The target was a lipocalin-like domain-containing protein from Rachicladosporium.

Target sequence: MAVPLTTNAQNFSGTYTMNKTLGDSSDEMLKMQNIGWIVRKVIANSAVTTTLKQYTDDKGLQKIDLEQLSTGGMKTDEERFLDWEWRDTTDKVWGKVKGRARLIKVDTITDPYLKEGWSQDCLEGEVLENEIESLTEGWKVLQIWGFAEVDGKRRQVRRVRCNKDKKELKIRLVYDWQA

Starting minibinder sequence: NYAELIKELKKLIKILADQITDDEDYRNFVSEAKAATKEFRKKLKKASDGGDDDDIEDIVESFIQKIISIFNKYRRR

Here is the predicted structure of the unmutated complex.
Amino acid sequence: MAVPLTTNAQNFSGTYTMNKTLGDSSDEMLKMQNIGWIVRKVIANSAVTTTLKQYTDDKGLQKIDLEQLSTGGMKTDEERFLDWEWRDTTDKVWGKVKGRARLIKVDTITDPYLKEGWSQDCLEGEVLENEIESLTEGWKVLQIWGFAEVDGKRRQVRRVRCNKDKKELKIRLVYDWQA
Amino acid sequence: NYAELIKELKKLIKILADQITDDEDYRNFVSEAKAATKEFRKKLKKASDGGDDDDIEDIVESFIQKIISIFNKYRRR
Repeated sequence: MAVPLTTNAQNFSGTYTMNKTLGDSSDEMLKMQNIGWIVRKVIANSAVTTTLKQYTDDKGLQKIDLEQLSTGGMKTDEERFLDWEWRDTTDKVWGKVKGRARLIKVDTITDPYLKEGWSQDCLEGEVLENEIESLTEGWKVLQIWGFAEVDGKRRQVRRVRCNKDKKELKIRLVYDWQA
Repeated sequence: NYAELIKELKKLIKILADQITDDEDYRNFVSEAKAATKEFRKKLKKASDGGDDDDIEDIVESFIQKIISIFNKYRRR
């Protein structure tokens, strides 16, 4: 169903299902990221459910814990620190990467594609910015997470830009509210 | 060229295997995945010798579904 108005960048918490009908295909972006065609085929055919838990720890640091489950049976647990500090990790699919995250105002976004389409609460409040770089494959990703009206309902939206060499791809992913 | 196909398939199997934490389930997954891969290579060779590219695509798809099925059997033990 629609994402409740009480859910926003200060509280992404909830369970969401990827809407592959309303969202763009990620296949060309995965190909740019040097993901092989078999793994891309599994990703394309998997239903994805993601559960987010946003909280502030005992040191005052905002965090988002992410649990993702796909119909391929894969379960991924990720920890996002909203302090804009780089952290290295090794992902089973993407390999060695570094990432950082923070909450920002939409008006600070310079890329028109990443800046457009947000609901009024995002425009008055904040959105989540994630930056990820491959340490081995030469690609860089910038994602904005927020909320927008898509096909008549408020939904979680992620606008994603990937750059590698002289190539750039931009896609919009859509997630529906479950609970 | 089937060498590249087998390489990509092994990447999928490794990604799935690395998510199985129980030692017995891991061994069972690896054993069944090896058996499935052996049958896949036999079917692939037969289709290649017959020159039917449409059969090859179906064989690959069937194999991917088999591997995912085996993974799902062992991921919750």

All structures and binding effects described here were computed rather than measured.

In the presence of the binder substitution R75Q, predicted binding appeared unaffected. The arginine, in helix 3, had rested against target G73, which the glutamine only grazed, and binder L16 lost its contact with target M74. Neither contact seemed critical, and the starting design remained the parent.

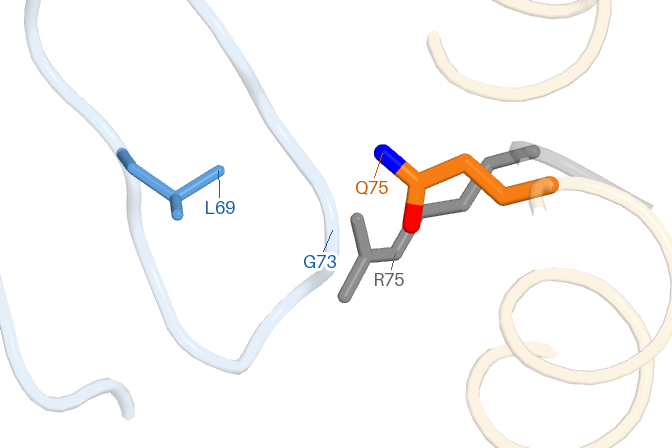
R75Q near target L69 and G73, with the old side chain in gray, the new one in orange and target residues in blue. These views use one predicted model apiece and draw its polar contacts as dashes; the text counts only contacts that most of the models share.

The F71M variant, also altered in helix 3, was predicted to bind far worse. The phenylalanine had lain across target G72, G73 and M74, whereas with methionine no reliable complex emerged. Glycines leave the backbone exposed, and a flat ring may cover such a surface better than a flexible chain.

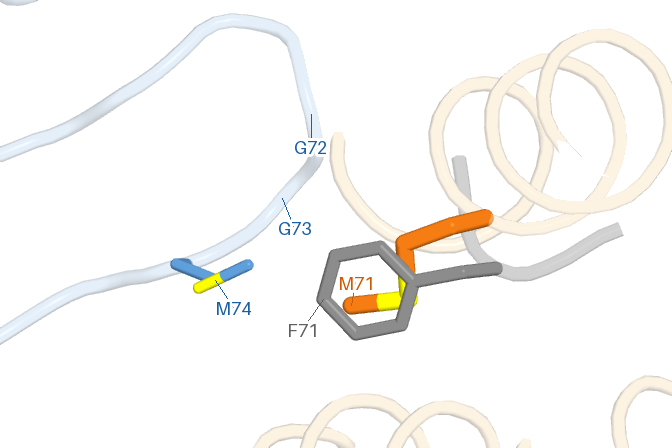
F71M with target G72, G73 and M74.

For E8R, in helix 1, the computed verdict was neutral. The glutamate had leaned on target I38, which the arginine scarcely reached. The binder shifted, giving up some contacts with target I38, M74 and K92 for others with V42, N45 and G72, an apparently even exchange.

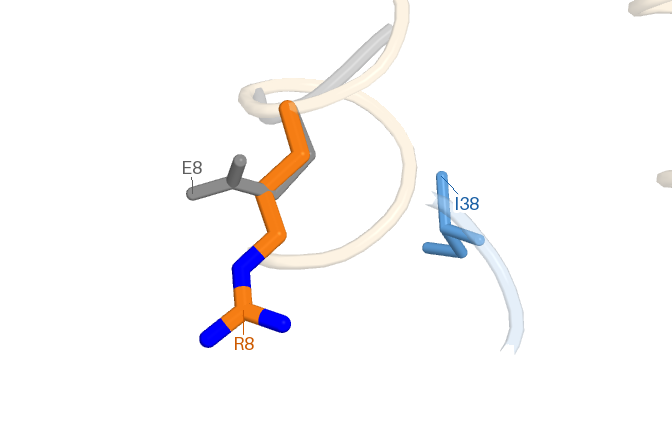
E8R near target I38, with the old binder laid onto the new pose.

The predicted effect of E8D was an improvement. Where glutamate had merely touched target I38, the shorter aspartate also met G36 and hydrogen-bonded to the backbone of W37, I38 and V39. These three residues begin a helix, whose exposed amide groups and partial positive charge suit a carboxylate, so D8 probably acted as a helix cap. Binder K11 also gained a hydrogen bond to the backbone of target V93, and binder D18 a salt bridge to target K92. This variant became the parent.

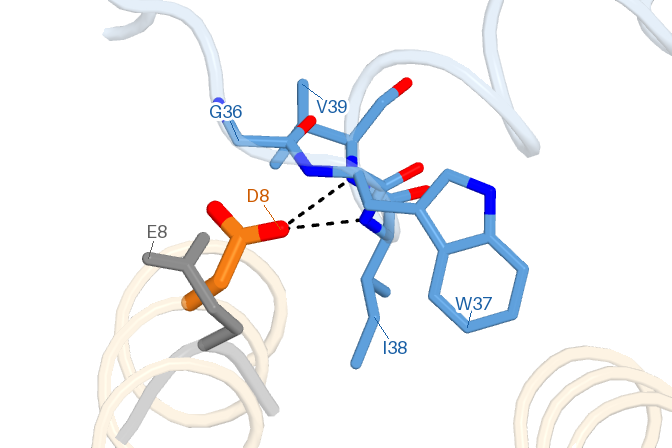
E8D with target G36, W37, I38 and V39.

With D8N, modelled binding appeared greatly diminished. Asparagine kept none of the aspartate's hydrogen bonds, and the binder shifted, gaining contacts with target N45 while its L5, L9 and K11 lost contacts. Since the two side chains are nearly the same size, the cap seemed to need a charged acceptor as well as the proper length.

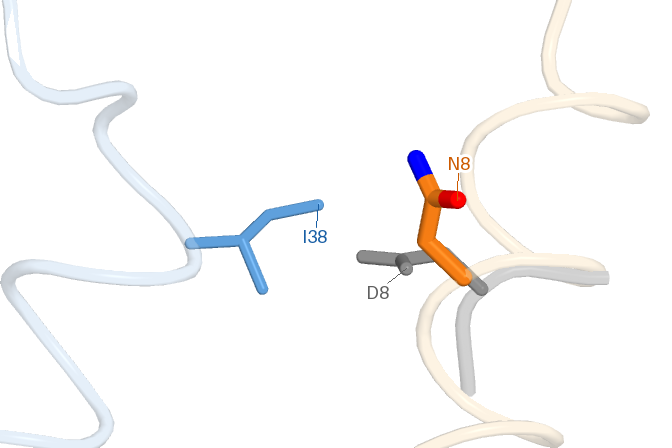
D8N near target I38, with the old binder laid onto the new pose.

The V60F variant was predicted to bind worse than its parent. Valine, in helix 3, had contacted target W37, and phenylalanine reached I38 as well, but the salt bridge from binder D18 to target K92 disappeared. The larger ring may have crowded the interface despite touching more of it.

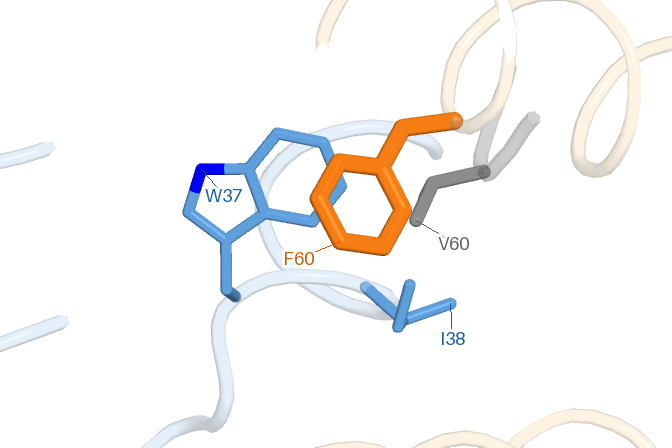
V60F with target W37 and I38.

For L9F, Q19V and E61R together, the prediction was far worse, and no dependable pose was found. In the parent, L9 had touched target I38, Q19 had met M74 and hydrogen-bonded to the K75 backbone, and E61 had formed a salt bridge with K41. Added bulk, a lost hydrogen bond and charge repulsion were all plausible causes that could not be separated.

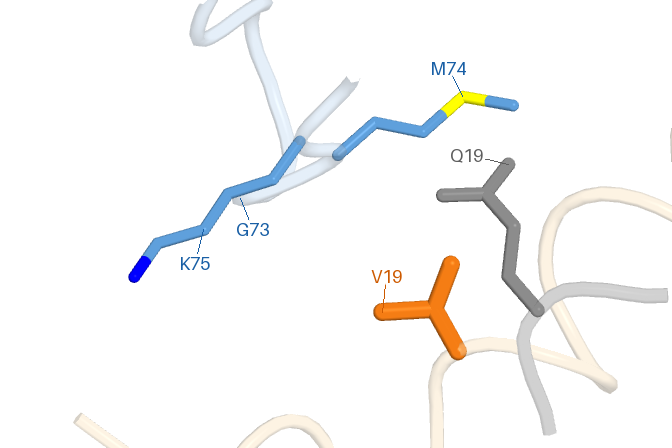
Q19V with target G73, M74 and K75.

The effect of E61Y, in helix 3, was a reduction in predicted binding. The salt bridge to target K41 gave way to a glancing contact with N45. The ring apparently offered little to replace the lost engagement with the lysine.

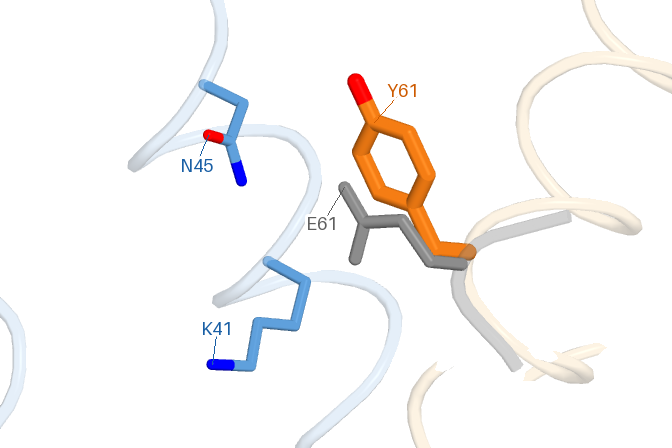
E61Y with target K41 and N45.

When Q19E, F71L and N72D were combined, predicted binding appeared sharply diminished, and the complex could not be modelled convincingly. Binder Q19 had engaged target M74 and K75, and F71 had covered G72 and G73, while binder N72 had made no lasting contact. The result echoed the earlier removal of the ring at position 71 but did not isolate it.

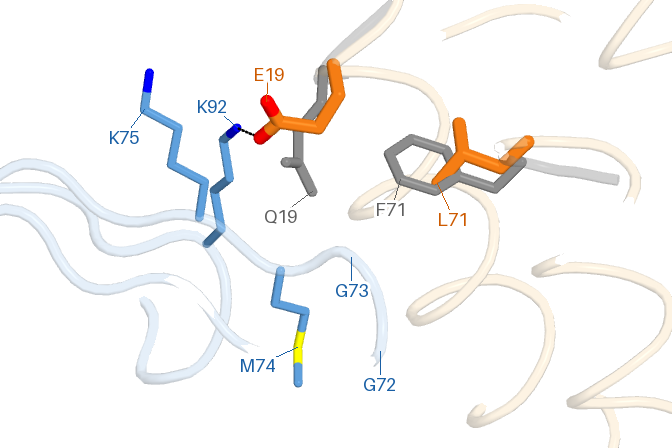
Q19E and F71L with target G72, G73, M74, K75 and K92.

The variant carrying V60E, E61V and F71Y was expected to bind worse. E60 still touched target W37, but V61 lost the salt bridge to K41, and Y71 met only G73 of the two glycines. Binder N72 gained a hydrogen bond to the target T71 backbone, while D8 lost its bond to V39. No single substitution could be blamed.

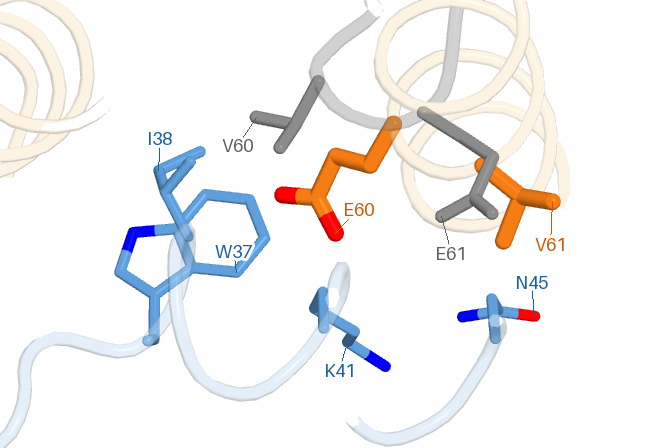
V60E and E61V with target W37, I38, K41 and N45.

For L5I, in helix 1, the computed outcome was neutral. Isoleucine retained the leucine's contact with target W37 but not with I38. The salt bridge from binder D18 to target K92 also vanished, suggesting that it was dispensable. The E8D design remained the parent.

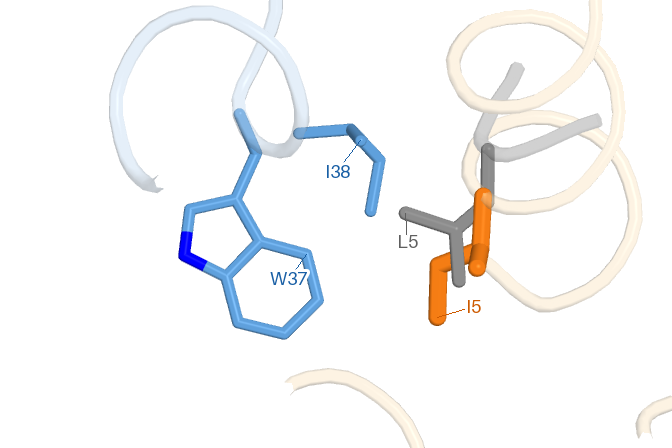
L5I with target W37 and I38.

The modelled effect of L16Y was an improvement. Leucine, in helix 1, had only brushed target M74, whereas tyrosine hydrogen-bonded to the backbone of G72. A long aromatic side chain tipped with a hydroxyl probably suited this exposed stretch of main chain. The D18 salt bridge was again lost, binder K11 gained contact with target V39, and the variant became the parent.

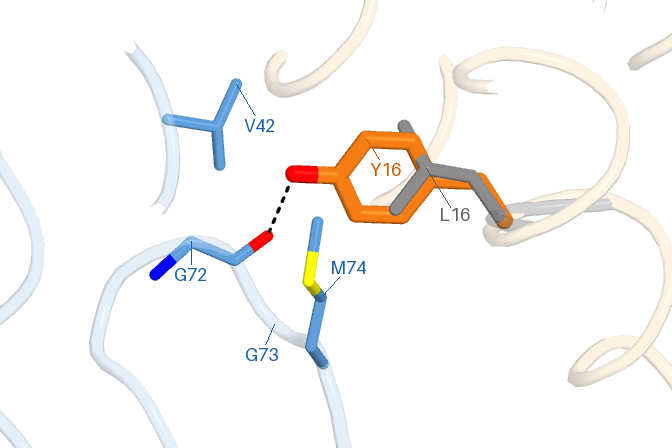
L16Y with target V42, G72, G73 and M74.

In the presence of K11E, E57W and I64L, predicted binding appeared much weaker. E11 exchanged a hydrogen bond to the target V93 backbone for one to G36, W57 kept contact with W37 but lost a salt bridge to K41, and L64 largely withdrew from I38, K41 and V42. Binder D8 also lost two of its capping bonds. A second carboxylate may have competed for the helix end, although the three substitutions were not tested apart.

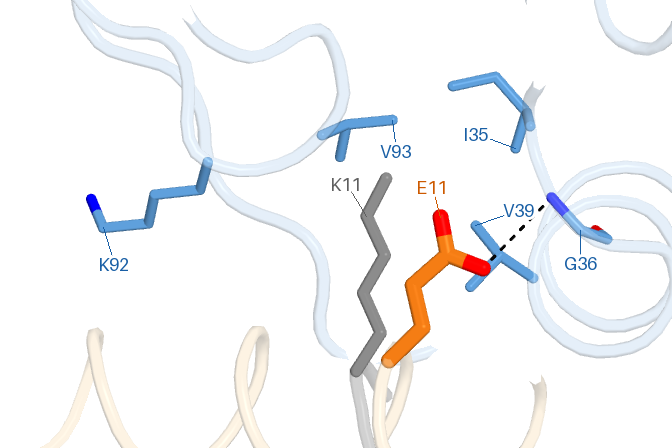
K11E with target I35, G36, V39, K92 and V93.

The L9V variant was predicted to bind better and became the parent. The smaller valine, in helix 1, touched target I38 more lightly than leucine had, and the contacts did not explain the gain.

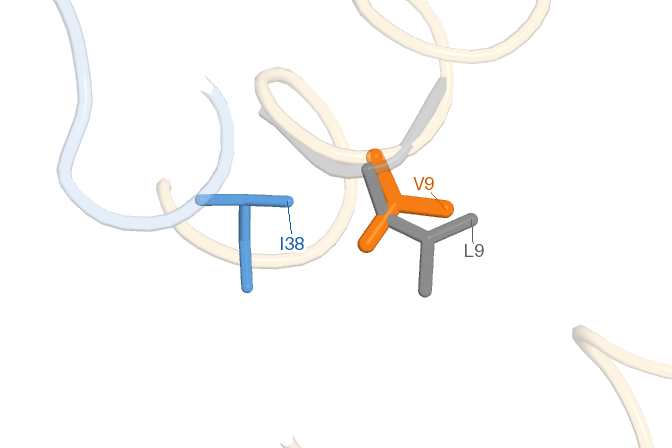
L9V with target I38.

For Y16N, the prediction was worse. Tyrosine had lain against target G72 and M74 and bonded to the G72 backbone, whereas asparagine met only G73. Binder F71 also lost contact with G73. Polarity alone seemed insufficient without the reach and surface of the ring.

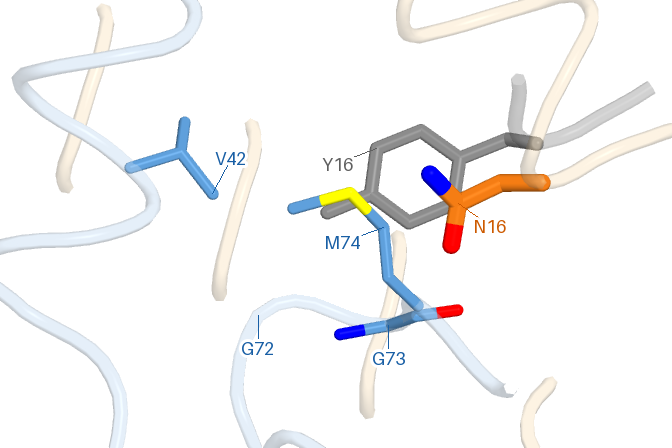
Y16N with target V42, G72, G73 and M74.

The joint effect of L5I, K38D and V60A was a predicted improvement, and all three were carried forward. I5 kept contact with target W37 and I38, and binder position 38, in helix 2, stayed clear of the target. A60 retained W37 and K41 but released I38, while binder I56 reached target W37 and E61 gained a hydrogen bond to N45. A smaller residue at position 60 may have let helix 3 settle more closely, consistent with V60F, but its contribution was not isolated.

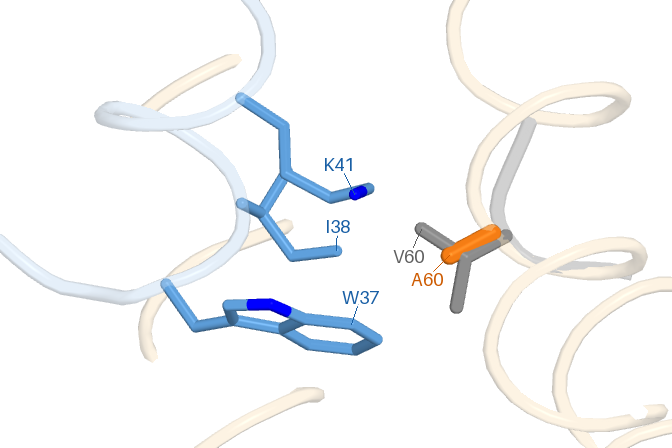
V60A with target W37, I38 and K41.

With E61M, predicted binding appeared unaffected, and the parent was retained. Methionine gave up the salt bridge to target K41 and the hydrogen bond to N45 but lay against both residues. Unlike the earlier tyrosine, it stayed in contact with the lysine, so nonpolar packing may have substituted for charge pairing.

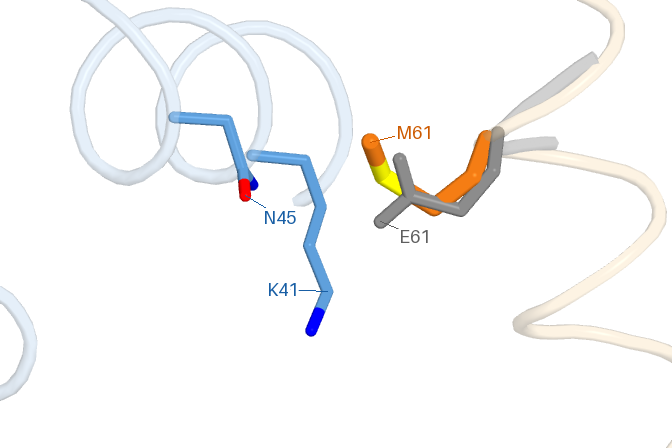
E61M with target K41 and N45.

The best design overall carried L5I, E8D, L9V, L16Y, K38D and V60A. Its modelled interface was confident, and it was predicted to bind far better than the starting design.

Final sequence: NYAEIIKDVKKLIKIYADQITDDEDYRNFVSEAKAATDEFRKKLKKASDGGDDDDIEDIAESFIQKIISIFNKYRRR

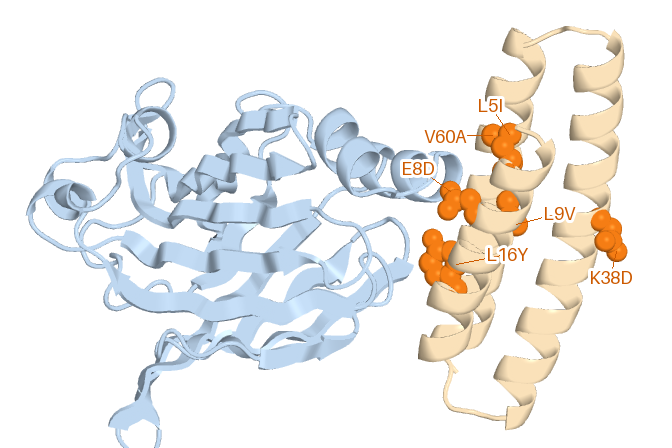
The final complex, with the target in pale blue, the binder in pale orange and side chains that differ from the start as orange spheres.

The predictions favored a binder that recognized the target's exposed backbone at two places. At the helix beginning with target W37, I38 and V39, they favored aspartate at binder position 8, whose length and charge were not matched by glutamate, arginine or asparagine. At target G72 and G73, they favored aromatic residues: tyrosine at position 16, able to donate a hydrogen bond, and phenylalanine at position 71.

Around these anchors, the favored design set modest nonpolar side chains against target W37, I38 and V42, namely I5, V9, L12, A60 and I64. Binder K11 bonded to the target V93 backbone and E57 paired with target K41, though neither was varied alone. Position 61 accepted glutamate or methionine, both of which stayed against K41. The predictions argued against neutralizing D8, removing the ring at position 16 or 71, and placing a bulky ring at position 60 or 61.